# Side-chain swaps in an antibody Fv directed at RAD9A

A glutamine in the middle of a β-strand is the focus of this site on the cell cycle checkpoint control protein RAD9A, where two loops of an antibody Fv converge. Every structure and binding outcome described here is computed rather than measured.

Target sequence: MKCLVTGGNVKVLGKAVHSLSRIGDELYLEPLEDGLSLRTVNSSRSAYACFLFAPLFFQQYQAATPGQDLLRCKILMKSFLSVFRSLAMLEKTVEKCCISLNGRSSRLVVQLHCKFGL

Starting design: VH: EVQLVESGGGLVKPGGSLRLSCAASGFKFRHHAMHWVRQTPEKRLEWVATIYLNGRDKYFPDSVKGRFTISRDNAKNSLYLQMNSLRAEDTAVYYCARGNMGPEYDETDYLDVWGQGTTVTVSS VL: DIVMTQTPLSLSVTPGQPASISCKSSQRLVDSKGESYLNWYLQKPGQSPQLLIYYFKKRFSGVPDRFSGSGSGTDFTLKISRVEAEDVGVYYCMQNLQYPWTFGGGTKVEIK

Structure prediction before any mutation:
Amino acid sequence: MKCLVTGGNVKVLGKAVHSLSRIGDELYLEPLEDGLSLRTVNSSRSAYACFLFAPLFFQQYQAATPGQDLLRCKILMKSFLSVFRSLAMLEKTVEKCCISLNGRSSRLVVQLHCKFGL
Amino acid sequence: EVQLVESGGGLVKPGGSLRLSCAASGFKFRHHAMHWVRQTPEKRLEWVATIYLNGRDKYFPDSVKGRFTISRDNAKNSLYLQMNSLRAEDTAVYYCARGNMGPEYDETDYLDVWGQGTTVTVSS
Amino acid sequence: DIVMTQTPLSLSVTPGQPASISCKSSQRLVDSKGESYLNWYLQKPGQSPQLLIYYFKKRFSGVPDRFSGSGSGTDFTLKISRVEAEDVGVYYCMQNLQYPWTFGGGTKVEIK
């Protein structure tokens, strides 16, 4: 899975992560054909939230490469939220956000690309 | 079968305008960045324009910036290039190309499918 | 702009013999992850360009094993281990590290 989020949609993604963090401690990241699903459930399994980001949301989106298994990822919400900690910083400084999941290494990589040298 | 078919080329005078179309079939058009590349009479290849999935992120070289506009219609599986203020040096075969990403981590495209091209001639 | 310089401009090869095409960039094509953003395209006579190699060394699907890419930094090479008649055409390198994306001037490969 690979995706690239640009412009104001970086802040939208950050807001979605903050909303999910109020519900659960674990984030399920599921790349689907029709978009990237972010979901969580609370500890008692009495509340559940999901955001689906369609391909139109992204500059680039690839759920899987041909011949590879569908990749899903469970991650600590705290770890993912740390990337999006400050919504003001996301709006002012961050130009792009790249998210990738490598099925071979089972690595999730999140990169924030900031506006030049300021 | 994956296909890209360009149309709209022709003969135009300097300062004129022309709109190229690219019809896509055999793949999910809305999942790909799309590009225009031209080949000059001297057989040089020049990248001309890029549009990404969101339809908002667009890029051009300085040689065409301000004169050319790229757009896409995901409902019609169509890519467009609007060319204004045409010059003799814009004479070329114009290809549309599909962008794709490799299986590894990467932010940029390689051009894995090309159309047959449409010829634009800018001449008095 | 990154200038891409290909050598030789043309190459005449006996069938079954190897061929080697050089592409040099005016700046390094390596990102922070060590990947090189250099691609190779072939345009056969009367056809549109087709992708051969991406990320300097990765063969595109359906491209024969006789094609290989190598290089580092600013110096890249496309090798054809045994040239066949169907390999005739013009080969272009291209960088997509940064805008504007730029192509080499092309190398014409012919059969003797």

Numbering is sequential along each chain. Binder residues are marked HC (heavy chain) or LC (light chain), and unmarked residues are the target's.

The central glutamine, Gln60, initially meets HC Tyr52 and HC Leu53 of CDR-H2, and HC Met101 and HC Asp109 of CDR-H3. CDR-H1 faces the acidic loop residues Glu33 and Asp34. The starting design is the first running best.

## Variant 1

Judged against the running best, the HC Lys28Tyr and LC Lys33Glu variant has a far looser predicted hold. HC Lys28 forms a salt bridge with Glu33, while LC Lys33, in CDR-L1, grazes Gln111. The swaps remove one positive charge and reverse another, but the variant cannot be placed reliably, so the cause is unresolved.

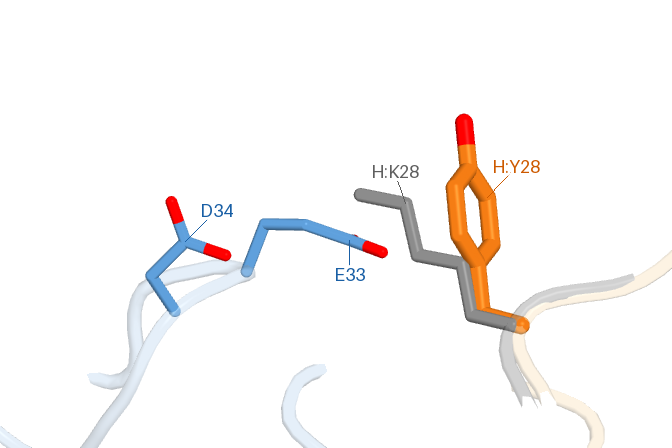
HC Lys28Tyr overlaid on the earlier pose, with the old side chain gray, the new one orange, and target Glu33 and Asp34 blue. Each close-up shows one of several predicted models, with close polar atoms joined by dashes; some don't hold up in repeat predictions, and the text doesn't count them.

## Variant 2

In predicted binding, combining HC Lys28Asn, HC Leu53Glu and HC Asp109Ala is a large step backward. The original residues respectively pair with Glu33, lie against Gln59 through Tyr61, and hydrogen-bond to Gln60. No dependable complex emerges. Burying a charge in place of leucine may be costly, as may removing the aspartate's hydrogen bond.

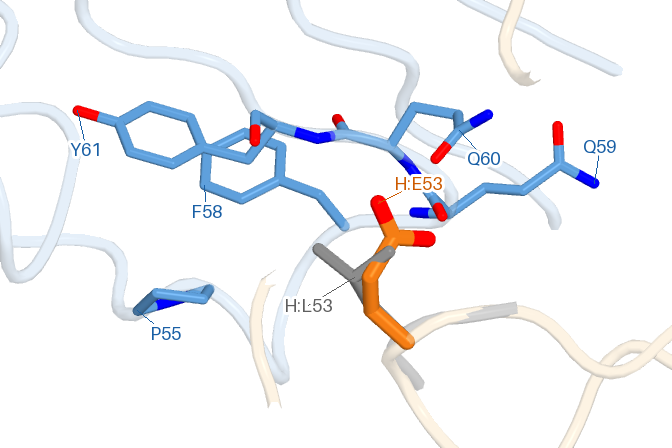
HC Leu53Glu overlaid on the earlier pose, beside Pro55 and Phe58 through Tyr61.

## Variant 3

HC Leu53Ala with HC Tyr105Met greatly weakens the modelled association. Alanine offers little of leucine's packing surface, and methionine cannot reproduce the ring and hydroxyl of a tyrosine that rests on Ser100 and hydrogen-bonds to Gln111. Either loss could matter, although the new contacts are uncertain.

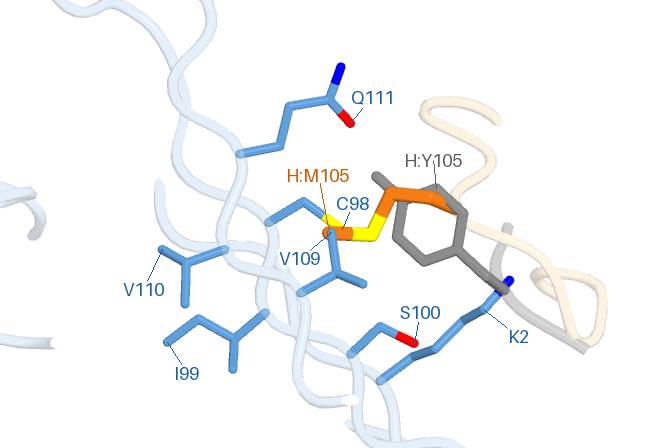
HC Tyr105Met with Lys2, Ser100, Val109 and Gln111.

## Variant 4

The affinity expected from HC Met101Gln and HC Asp109Ser falls far below that of the running best. The methionine lies across Lys2, Gln60 and Gln62, and the aspartate bonds to Gln60. With no trustworthy pose, one can only infer that glutamine is too polar for that packing or serine too short for that bond.

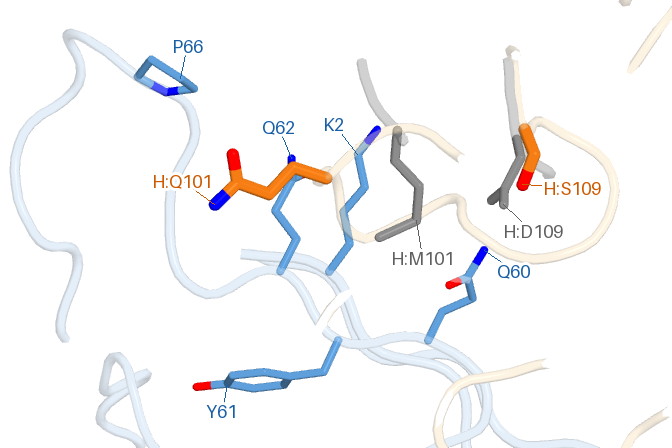
HC Met101Gln and HC Asp109Ser superposed on the earlier pose, near Lys2, Gln60 and Gln62.

## Variant 5

The variant with HC Met101Ala and HC Gly102Tyr is predicted to bind much less strongly. Alanine removes most of the side chain covering Lys2, Gln60 and Gln62. HC Gly102 bonds to Lys2 through its backbone, an arrangement that a bulky tyrosine might distort. The model is too uncertain to separate these possibilities.

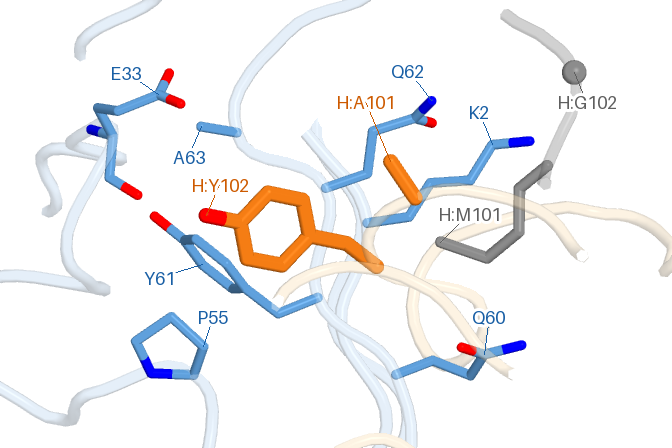
HC Met101Ala and HC Gly102Tyr on the earlier pose, with Lys2 and Gln60 through Ala63.

## Variant 6

With HC Leu53Asn and HC Glu107Arg, the modelled binder grips the target far worse. Asparagine puts a polar amide where leucine covers the central strand, and arginine reverses the charge of the residue that hydrogen-bonds to His113. Both are plausible liabilities, but the new geometry is unresolved.

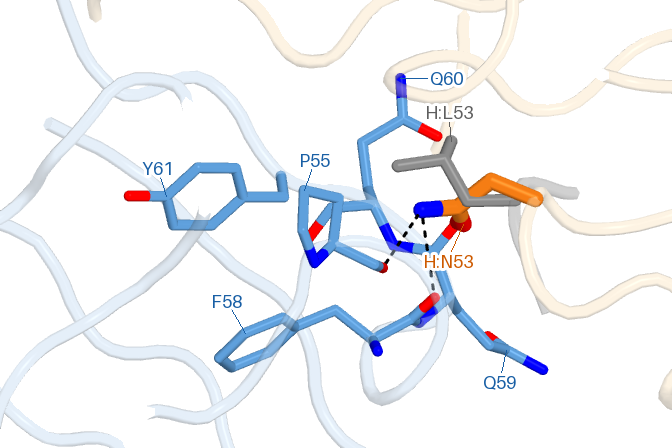
HC Leu53Asn with Pro55, Gln59, Gln60 and Tyr61.

## Variant 7

Against the running best, HC Leu53Thr with HC Arg56Lys gives a much looser computed hold. The variant finds no convincing placement. HC Arg56 only brushes Thr6 and Asn9, and lysine keeps its charge, so suspicion falls, without proof, on the smaller, more polar threonine.

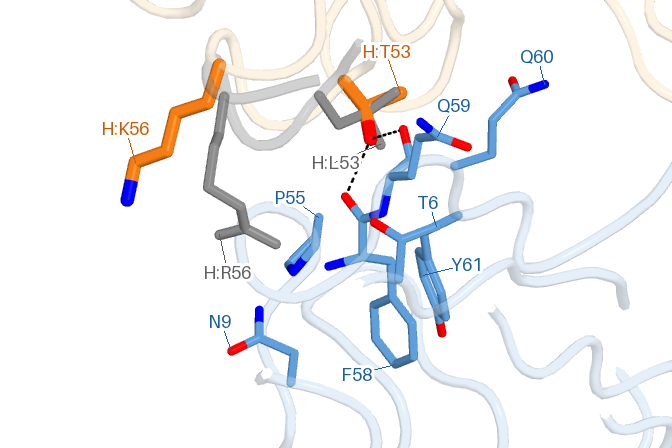
HC Leu53Thr and HC Arg56Lys with Thr6, Asn9 and Phe58 through Tyr61.

## Variant 8

In predicted binding, HC Lys28Thr with HC Gly99Leu is an improvement, and this variant becomes the running best. Threonine gives up the Glu33 salt bridge for a glancing contact, so that bridge appears dispensable. Leucine just reaches Gln60, where glycine has no consistent contact, and might steady CDR-H3.

Elsewhere, HC Arg30 gains a bond to the Glu33 backbone and HC His31 meets Tyr61, while HC Asn54 releases Phe58 and HC Asp57 loses its bond to Thr6. This mixed exchange does not clearly explain the gain.

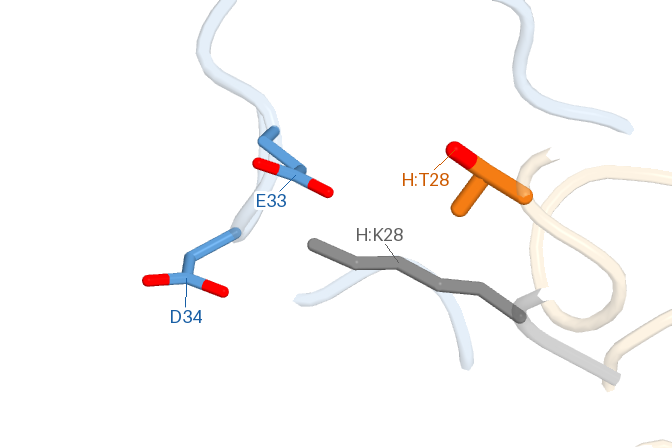
HC Lys28Thr beside Glu33 and Asp34.

## Variant 9

Together, HC Thr28Phe, HC Leu53Val and LC Lys33Gln strengthen the predicted association, and all are carried forward. Phenylalanine lies against Glu33. Valine keeps the backbone bond to Gln59 and trades packing on Tyr61 for Pro55, while the LC glutamine skims Gln111 and His113. HC Arg30 gains a salt bridge to Glu33, and HC Asn54 recovers its backbone bond to Phe58.

Valine resembles threonine in shape but lacks its hydroxyl. The contrast with variant 7 suggests that HC position 53 prefers nonpolar bulk, although the accompanying swaps differ.

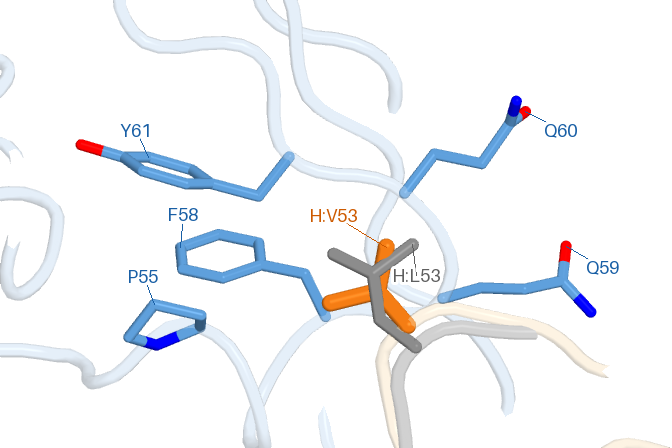
HC Leu53Val with Pro55 and Phe58 through Tyr61.

## Variant 10

The computed affinity with HC Arg30Tyr and HC Asp57Ser trails the running best by a wide margin. The arginine pairs with both Glu33 and Asp34, and the aspartate hydrogen-bonds to Gln59. New contacts cannot be assigned, but neutral tyrosine cannot form salt bridges, and serine may fall short of Gln59.

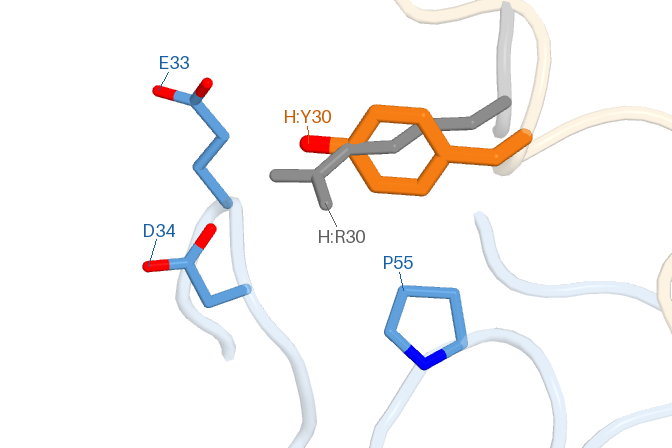
HC Arg30Tyr with Glu33, Asp34 and Pro55.

## Variant 11

The HC Tyr52Asn and HC Met101Val variant is expected to bind far less strongly. The tyrosine covers Gln59 and Gln60, while the methionine spans Lys2, Gln60 and Gln62. Shortening both may strip packing from around Gln60, though no reliable structure confirms this.

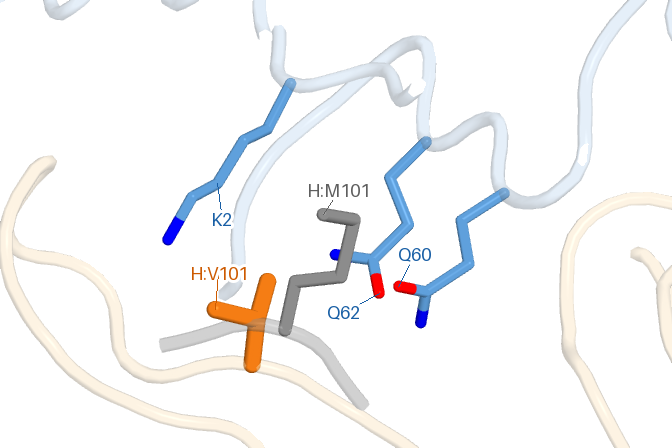
HC Met101Val overlaid on the earlier pose, near Lys2, Gln60 and Gln62.

## Variant 12

With HC Gly55Met and HC Tyr110His, the binder is predicted to grip better and becomes the running best. Methionine reaches the helical Leu56, adding a hydrophobic contact that glycine cannot offer. Histidine gives up the tyrosine's faint contact with Pro66.

HC His32 now packs against Gln62 and HC Met101 against Cys3, while HC Asn54 takes over the Gln59 packing from HC Val53. The Leu56 contact is a plausible source of the gain, but neither swap is tested alone.

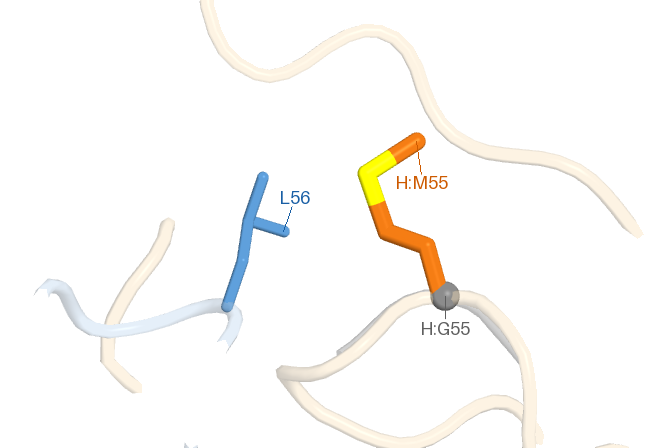
HC Gly55Met beside Leu56.

## Variant 13

The predicted hold with HC Arg56Ile and LC Gln33Tyr is neither appreciably firmer nor looser, so the running best stands. Isoleucine drops the arginine's marginal contacts with Asn9 and Leu56. Tyrosine grazes Leu112 as well as His113. Both positions seem peripheral, which would explain their tolerance of these swaps.

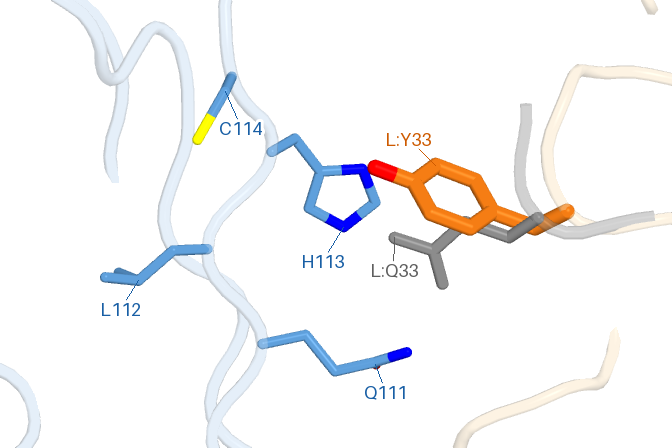
LC Gln33Tyr with Gln111 through Cys114.

## Variant 14

For modelled binding, the combination of HC Val53Ala, HC Leu99Asn and HC Met101Asn is a major setback. All three original side chains meet Gln60, the leucine only lightly. Valine also covers Pro55, and methionine covers Lys2, Cys3 and Gln62. The variant has no well-defined pose, perhaps because so much nonpolar surface disappears at once.

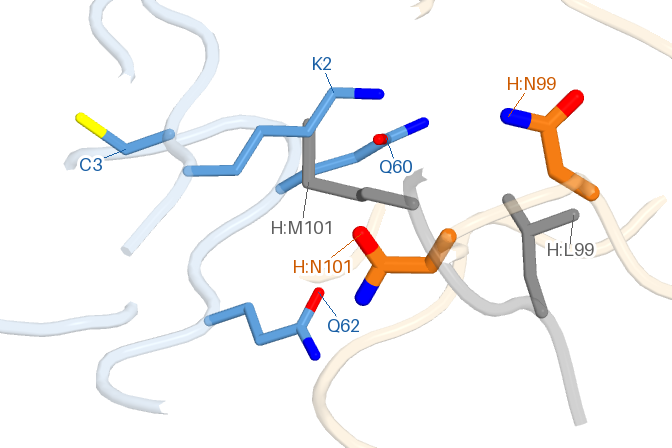
HC Met101Asn and HC Leu99Asn with Lys2, Cys3, Gln60 and Gln62.

## Variant 15

HC Asn54Ile with LC Ser32Thr sharply weakens the predicted association. Isoleucine retains the backbone bond to Phe58 and the packing against Phe58 and Gln59, and neither LC side chain engages the target consistently. Local contacts therefore do not explain the result.

Elsewhere, HC Met55 loses Leu56 and HC Asp109 loses its bond to Gln60. These losses may outweigh new contacts of HC Phe28 with Ala64 and Pro66, and of HC His31 with Pro55.

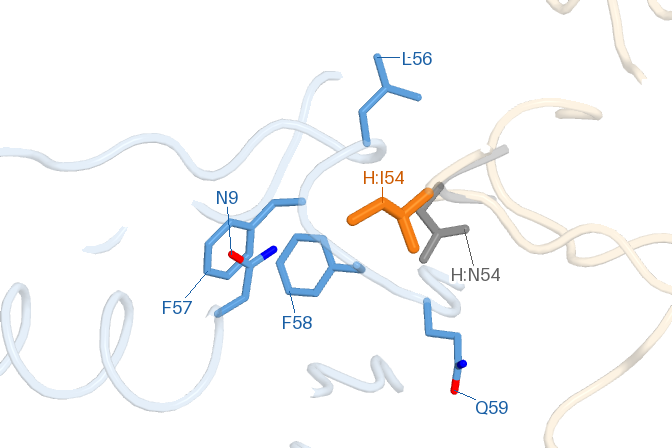
HC Asn54Ile with Asn9 and Leu56 through Gln59.

## The resulting design

Variant 12 is the overall best. Its predicted binding is far better than the starting design's, and its interface is modelled with moderate confidence. It carries HC Lys28Phe, HC Leu53Val, HC Gly55Met, HC Gly99Leu, HC Tyr110His and LC Lys33Gln.

Final design: VH: EVQLVESGGGLVKPGGSLRLSCAASGFFFRHHAMHWVRQTPEKRLEWVATIYVNMRDKYFPDSVKGRFTISRDNAKNSLYLQMNSLRAEDTAVYYCARLNMGPEYDETDHLDVWGQGTTVTVSS VL: DIVMTQTPLSLSVTPGQPASISCKSSQRLVDSQGESYLNWYLQKPGQSPQLLIYYFKKRFSGVPDRFSGSGSGTDFTLKISRVEAEDVGVYYCMQNLQYPWTFGGGTKVEIK

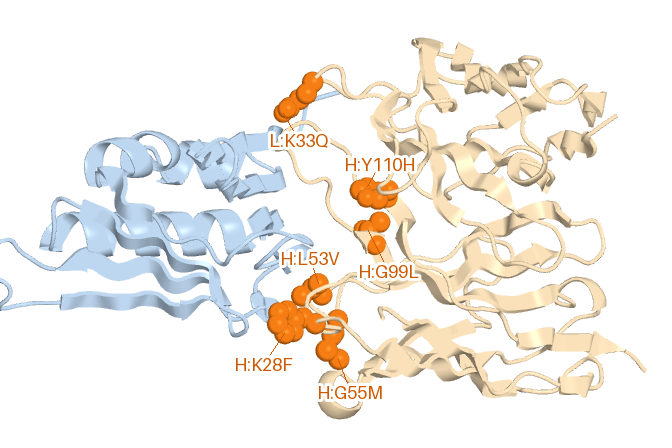
The final complex, with the target pale blue, the binder pale orange and side chains that differ from the start as orange spheres.

## What the target asks of a binder

The predictions favor nonpolar and aromatic packing over the glutamine-rich strand: HC Tyr52, a branched aliphatic residue such as HC Val53, and the long, flexible HC Met101, with HC Met55 extending to Leu56. Hydrogen bonds frame this core, from the CDR-H2 backbone to Phe58 and Gln59, the CDR-H3 backbone to Lys2, HC Asp57 to Gln59 and HC Asp109 to Gln60. At the acidic loop, the favored designs keep a positive charge at HC Arg30, while HC position 28 can be neutral.

The predictions disfavor alanine or polar residues at HC position 53 and shorter or more polar replacements for HC Met101. Less evidence supports keeping HC Asn54, HC Gly102, HC Tyr105 and HC Glu107, each changed only once. Because swaps always come in combination, every single-position preference remains an inference.